# Reviewing side-chain swaps in a minibinder against a bacterial DUF1697 protein

This site on a bacterial DUF1697 domain-containing protein posed a problem of polar chemistry. It was rich in lysine, arginine and asparagine, so a binder had to replace water around those groups while finding enough nonpolar surface to rest against. Every structure and outcome here was computed, with no laboratory measurement behind it.

Target sequence: MATNTFIAFIRGINVSGCNKIKMTELQQLFIELDFKNVTTYIQSGNVVFRTNLEELDKIEQQIINGIKQTFGYLVQVIVLTKKSLETIYVSNPFLQDPNIDITKLHVTLLSNKPNENDIIPLNTLSKNEDTFIIIDKTIYLYCPNGYGKTPLNNNLFERKLKISATTRNWNTISKLVEISNL

Starting binder, 74 residues: MSEIKKELLKLIYELSKKYGIKLPIYDNEEDFLNGAGYLPGQPIYPESPEMEKDLDRYDELSYKYREERWKEKQ

Folding the sequences together gives this model.
């Protein structure tokens, strides 16, 4: 079987002095898991790689187990196919506004598709000019006052939707698309 | 120390005792942006309506503290 390109998003490493992982050591772990063409991007733990494995859940579990055995941390991981990442990239509804400040855009990736009953109460929360749009397993965020001031953070979505989530700024998504095409 | 910070620290302590969880407080913008609203380790999923309500109080107070600390410059 031909190898395919995947992107791993590691939740909550290198934050607040906790779960410290050097990107060189993370790259080496992926190589030891027999993944090919491993490229890390920035300290939040984004990894582009190739494998002939096809099942996303198995790939995610291998990475989760590898991180626990190598670094001692139990962390969540979301793995996307290159195609899924590209779909996310071209589907951002906020980009329909050509004047939008793209530095105020974020994406929250969900480990599962959220239940509609959990989404409805989320829409009633105060947003203070911040907006979000949920499409499938992706939340697109627009935070005109900056992400640091948003109440719509990663932990809120996890609690209200009862699923694991990982948030990245739009520039990171854009760079990972670029890297995945090299 | 601000009254919001005192109230937030008290709440963090109470929830630590009640549920055995560790909730962050961010004194500066750099620490918050590096943490991006993540709790270290696993996500916390409320196991009861009472816990969900308590965590909502924490989020509201944490947001108010960040607003106090990091007022938009202009």
């Amino acid at each position: 079987m031909a190898t395919n390109t995947f992107i791993a998003f590691i939740r909550g490493i290198n934050v607040s002095g906790c779960n410290k992982i050097k990107m060189t050591e993370l790259q080496q772990l992926f190589i030891e898991l027999d993944f090919k063409n491993v490229t890390t991007y920035i300290q939040s733990g984004n990894v582009v790689f190739r494998t002939n494995l096809e099942e996303l859940d198995k790939i995610e579990q291998q990475i989760i187990n590898g991180i626990k055995q190598t670094f001692g941390y139990l962390v969540q991981v979301i793995v996307l196919t290159k195609k899924s990442l590209e779909t996310i990239y071209v589907s951002n509804p906020f980009l329909q506004d050509p004047n939008i400040d793209i530095t105020k855009l974020h994406v929250t990736l969900l480990s599962n598709k959220p239940n509609e009953n959990d989404i409805i109460p989320l829409n009633t929360l105060s947003k203070n000019e911040d907006t979000f749009i949920i499409i499938d397993k992706t939340i697109y965020l627009y935070c005109p006052n900056g992400y640091g001031k948003t109440p719509l953070n990663n932990n809120l979505f996890e609690r209200k939707l009862k699923i694991s989530a990982t948030t990245r700024n739009w520039n990171t998504i854009s760079k990972l698309v670029e890297i995945s095409n090299l | 120390m601000s009254e919001i910070k005192k109230e937030l620290l008290k709440l963090i302590y109470e929830l630590s005792k009640k549920y055995g969880i560790k909730l962050p407080i961010y004194d500066n913008e750099e620490d918050f942006l590096n943490g991006a609203g993540y709790l270290p380790g696993q996500p916390i999923y409320p196991e009861s309506p009472e816990m969900e309500k308590d965590l909502d109080r924490y989020d509201e107070l944490s947001y108010k503290y960040r607003e106090e600390r990091w007022k938009e410059k202009q």

In the starting model, the binder's loop from Gly37 to Pro46 ran across target Arg11, Asn155 and Glu158. Its third helix presented acids to target Arg159 and Lys160. Each step was compared with the reference, meaning the best design up to that point.

## Step 1: p.Ile44Met and p.Pro46Lys

These two loop swaps left the modelled interaction about the same, and neither was kept. Binder position 44 only grazed target Arg159 with either side chain, while Lys46 lost the proline's contact with that arginine. The pose shifted: binder Glu29 gained hydrogen bonds to the backbone of target Tyr147 and Gly148, and binder Tyr38 lost packing. The gains and losses may have cancelled.

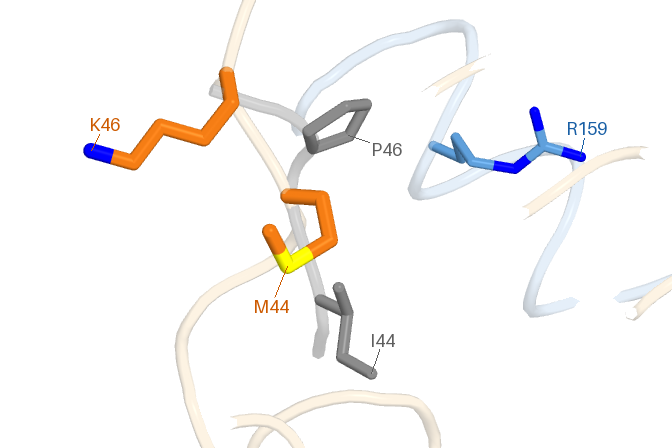
The p.Ile44Met and p.Pro46Lys swaps near target Arg159, with old side chains in gray, new ones in orange and target residues in blue. These views use one predicted model apiece and draw its polar contacts as dashes; a bond that most other predictions lack is treated as absent in the text.

## Step 2: p.Phe32Ala

This swap in the second helix was expected to help, and it became the reference. Alanine still touched target Gly148, as the ring had. Binder Glu60 gained a salt bridge to target Lys127 and binder Trp70 met target Lys149, although binder Tyr38 left target Thr166. Glycine exposes the backbone, and a methyl group may have fitted that surface more easily than a ring.

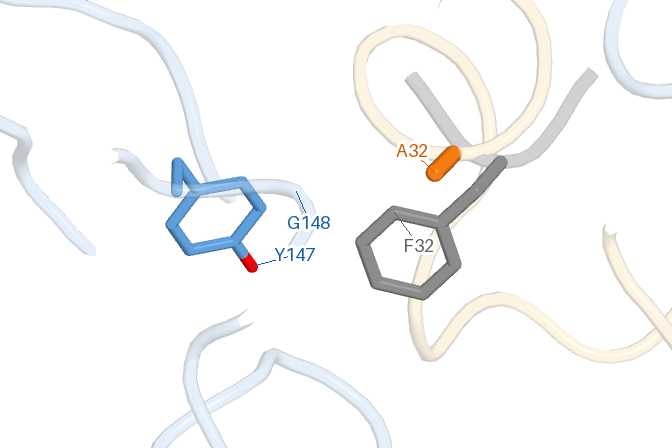
The p.Phe32Ala swap beside target Tyr147 and Gly148.

## Step 3: p.Pro43Lys and p.Asp59Trp

The modelled interaction became much weaker, and both swaps were dropped. Binder Pro43 had nestled against target Arg11, Gln76 and Glu158, and binder Asp59 in the third helix had formed a salt bridge with target Arg159. The variant could not be placed reliably. Losing either the loop's rigid ring or the charge pair could have been responsible.

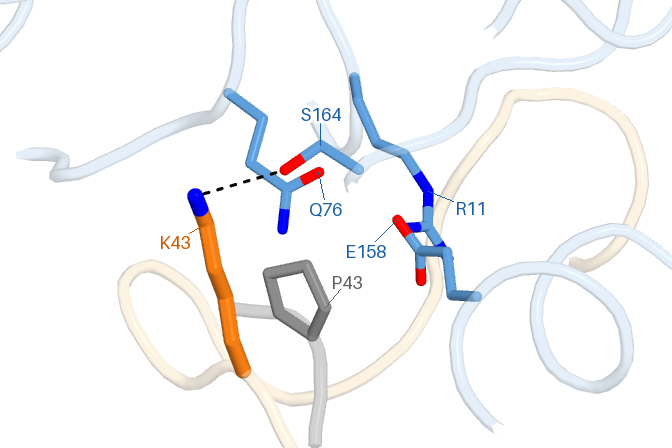
The p.Pro43Lys swap among target Arg11, Gln76, Glu158 and Ser164.

## Step 4: p.Leu33Trp and p.Glu60Asn

This pair was predicted to hurt and was set aside. Binder Leu33, in the second helix, had brushed target Tyr147 and Gly148, while binder Glu60 had paired with target Lys127. With the new pose uncertain, crowding by tryptophan and the loss of the negative charge both remained possible causes.

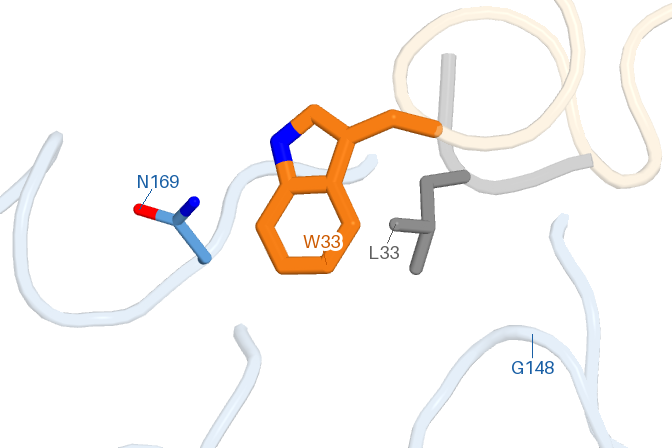
The p.Leu33Trp swap near target Gly148 and Asn169.

## Step 5: p.Leu39Ser, p.Arg66Asn and p.Trp70His

Together these weakened the modelled interaction, so the reference stood. Binder Leu39 had rested against target Asn155. In the third helix, binder Arg66 had hydrogen-bonded to the backbone of target Gly148 and Thr150, and both it and binder Trp70 had leaned on target Lys149. All three replacements were smaller and may have fallen short, but no dependable pose emerged.

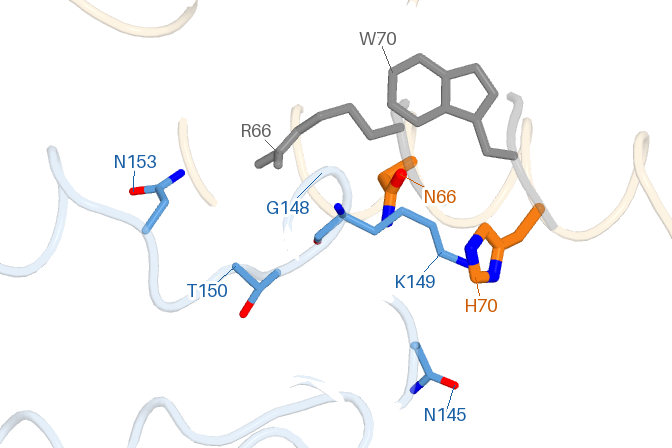
The p.Arg66Asn and p.Trp70His swaps, laid onto the earlier design's pose, with target Asn145, Gly148, Lys149, Thr150 and Asn153.

## Step 6: p.Leu55Phe and p.Arg66Trp

These third-helix swaps were expected to hurt and were not retained. Binder Leu55 had lain against target Arg159, and the ring replacing it was bulkier. At binder position 66, tryptophan offered a single side-chain hydrogen-bond donor where arginine had several. The binding mode became unclear, leaving the blame undivided.

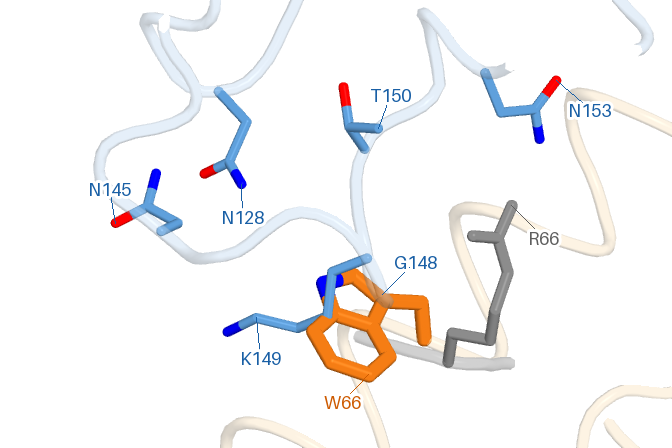
The p.Arg66Trp swap, overlaid on the earlier design's pose, with target Asn128, Asn145, Gly148, Lys149, Thr150 and Asn153.

## Step 7: p.Leu55Tyr and p.Glu60Tyr

The two tyrosines gave a weaker modelled interaction and were discarded. They replaced the binder's leucine against target Arg159 and its acid opposite target Lys127, and their own contacts could not be established. Both rings tried at binder position 55 had now accompanied a decline, though neither was tested alone.

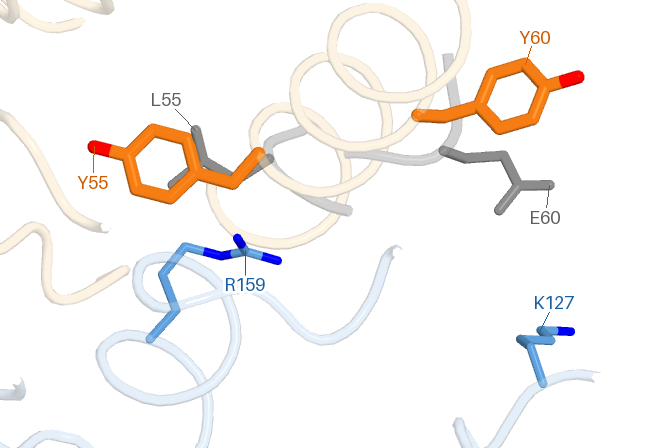
The p.Leu55Tyr and p.Glu60Tyr swaps with target Lys127 and Arg159.

## Step 8: p.Arg66His

This single swap weakened the predicted interaction, and arginine stayed. The variant had no trustworthy pose, but this time the loss belonged to one position. Arginine's length and multiple donors probably suited the backbone carbonyls of target Gly148 and Thr150. That reading also fitted the asparagine and tryptophan variants, since neither residue offered the same combination.

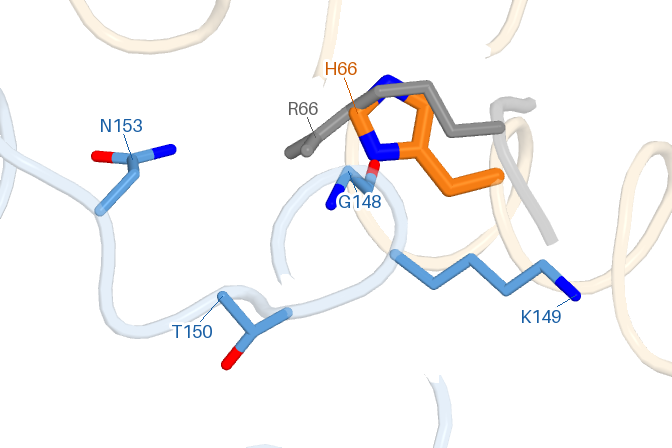
The p.Arg66His swap beside target Gly148, Lys149, Thr150 and Asn153.

## Step 9: p.Gly35Trp, p.Tyr45Asp and p.Tyr63Glu

The modelled interaction weakened sharply, and all three swaps were abandoned. Binder Gly35 had skimmed target Val15. Binder Tyr45 had covered target Glu158, Lys162 and Ile163 and hydrogen-bonded to the backbone of target Ser164, while binder Tyr63 had met target Asn128, Lys149 and Pro151. Two broad rings became acids as a glycine became bulky, and the unresolved pose could not separate these effects.

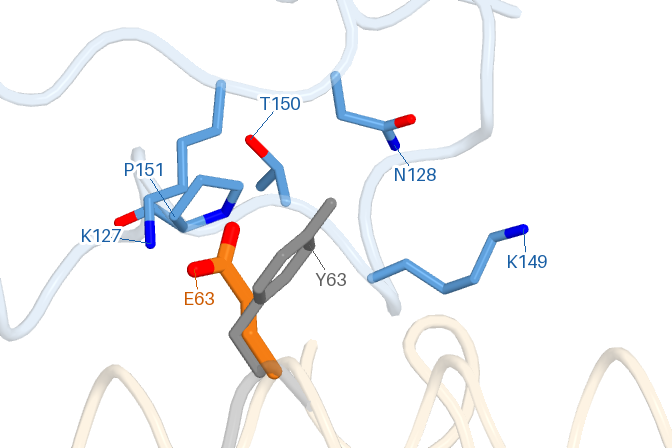
The p.Tyr63Glu swap, laid onto the earlier design's pose, with target Lys127, Asn128, Lys149, Thr150 and Pro151.

## Step 10: p.Ala36Gly, p.Tyr45Val and p.Glu67Asp

This set was predicted to hurt and went no further. Binder Ala36 had only slight contact around target Tyr147, as did binder Glu67 around target Lys149. Valine was nonpolar but lacked the reach and hydroxyl of binder Tyr45. That was a plausible cause, although the placement was doubtful and glycine could also have loosened the loop.

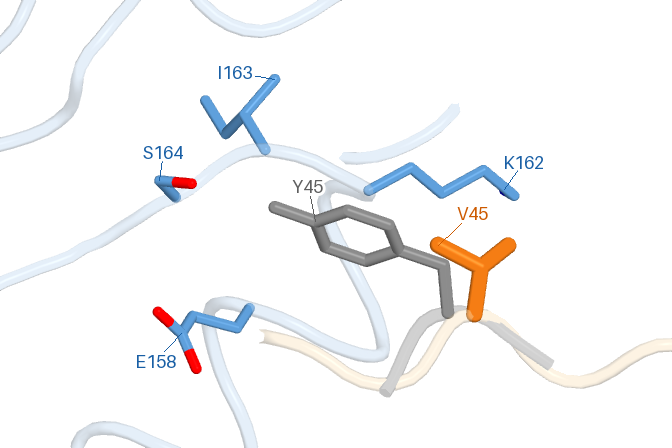
The p.Tyr45Val swap with target Glu158, Lys162, Ile163 and Ser164.

## Step 11: p.Ala36Met and p.Asp56Asn

A weaker modelled interaction followed, leaving the reference unchanged. Binder Asp56 had formed salt bridges with target Arg159 and Lys160, which neutral asparagine could not reproduce. Methionine also added bulk to the binder's loop near target Tyr147 and Gly148. Either might have mattered, as the prediction settled on no clear arrangement.

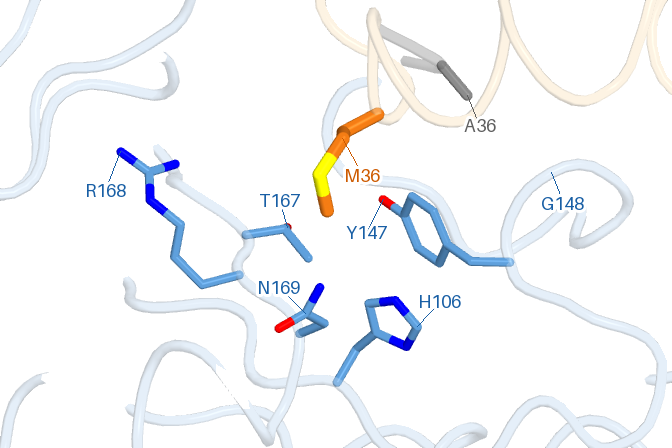
The p.Ala36Met swap near target His106, Tyr147, Gly148, Thr167, Arg168 and Asn169.

## Step 12: p.Leu33Ile and p.Trp70Phe

The modelled interaction grew stronger, and both swaps were carried forward. Binder Ile33 stayed at the fringe of target Tyr147 and Gly148. Binder Phe70 gave up a backbone hydrogen bond to target Lys149 but lay against both it and Gly148, perhaps a neater fit. Binder Tyr38 regained target Thr166, while binder Glu60 lost its salt bridge. Neither swap could be credited alone.

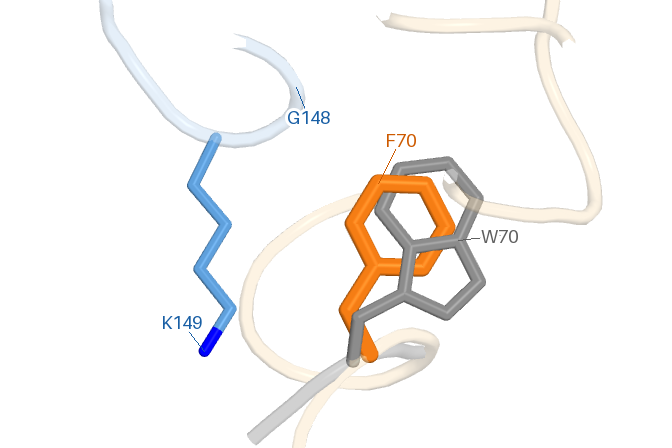
The p.Trp70Phe swap against target Gly148 and Lys149.

## Step 13: p.Asn34His, p.Gly35Ala and p.Glu67Ile

These swaps were expected to help and joined the reference. Binder positions 34 and 35 remained in light contact with target Val15, with Ala35 also approaching target Ser16. Binder Ile67 settled against target Lys149, where glutamate had held no lasting contact, probably using the lysine's hydrocarbon stem. Binder Glu29 and Glu60 gained salt bridges to target Lys149 and Lys127 respectively. The benefit belonged to the set.

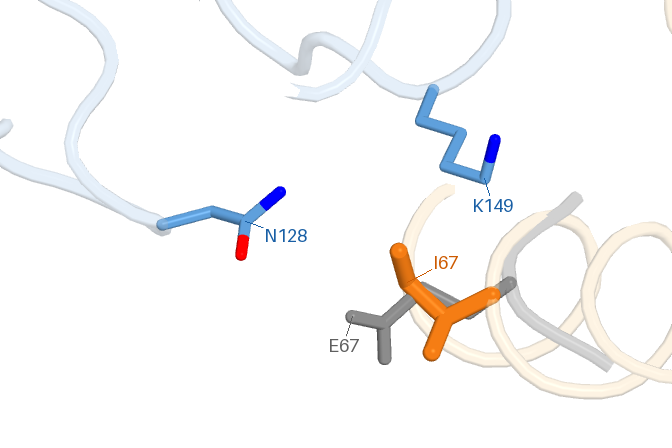
The p.Glu67Ile swap near target Asn128 and Lys149.

## Step 14: p.Gln42Lys and p.Tyr45Glu

This loop pair made the modelled interaction far weaker and was rejected. Binder Gln42 had hydrogen-bonded to target Gln76 and the backbone of target Leu74, while binder Tyr45 had spanned the patch from target Glu158 to Ser164. Neither replacement kept a stable contact, and binder Pro43 lost target Arg11 and Gln76. An acid beside target Glu158 may have helped dislodge the loop.

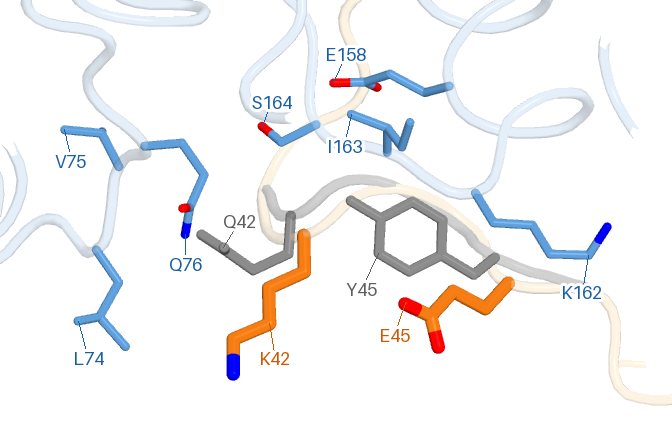
The p.Tyr45Glu and p.Gln42Lys swaps with target Leu74, Val75, Gln76, Glu158, Lys162, Ile163 and Ser164.

## Step 15: p.Pro40Asn and p.Gln42Lys

The predicted interaction strengthened, and the pair was kept. Binder Asn40 grazed target Leu74, where proline had no consistent partner, and binder Lys42 only brushed target Gln76, giving up glutamine's hydrogen bonds. These contacts did not explain the gain. The pose shifted, however: binder Tyr26 hydrogen-bonded to target Asn155 and binder Asp31 reached target Val15 and Ser16, while binder Glu29 lost its salt bridge. Lysine's tolerance here cast suspicion on p.Tyr45Glu in step 14.

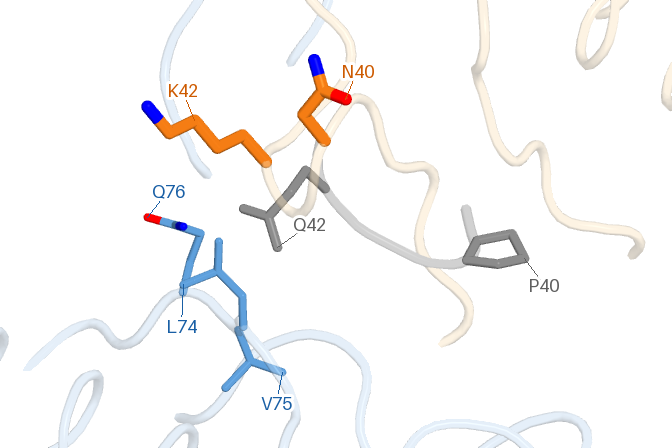
The p.Gln42Lys and p.Pro40Asn swaps beside target Leu74, Val75 and Gln76.

## The resulting design

The best design combined the swaps from steps 2, 12, 13 and 15. Its modelled interaction was far stronger than the starting one, and its interface was predicted with confidence.

Final binder: MSEIKKELLKLIYELSKKYGIKLPIYDNEEDAIHAAGYLNGKPIYPESPEMEKDLDRYDELSYKYRIERFKEKQ

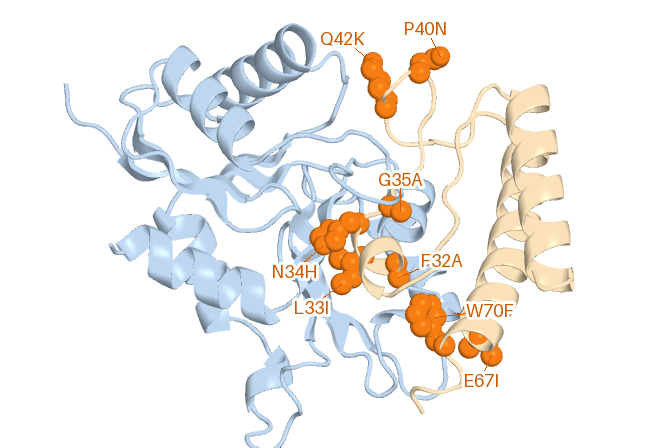
The whole final complex, with the target in pale blue, the binder in pale orange and side chains that differ from the start as orange spheres.

## What the predictions favored at this site

In the loop, the predictions favored binder Pro43 against target Arg11 and Gln76, and the ring and hydroxyl of binder Tyr45 between target Glu158 and Ser164. Binder Gly37 bonded through its backbone to target Arg11 and Asn155. In the second helix, a small residue suited binder position 32, and in the final pose binder Ile33 met target His106 and Tyr147 while binder His34 hydrogen-bonded to target Arg168.

Along the third helix, the favored pattern placed acids at binder positions 52, 56 and 59 opposite target Arg159 and Lys160, with leucine at 55. Binder Arg66 supplied a long donor to the target backbone at Thr150. Binder Tyr63, Ile67 and Phe70 gave nonpolar cover from target Gly148 to Pro151.

The clearest things to avoid were phenylalanine at binder position 32 and histidine at 66, each compared in isolation. Variants that replaced Pro43 or Tyr45, removed the acid at 56, 59 or 60, or put a ring at 55 were also predicted to bind more weakly, though always with other swaps present.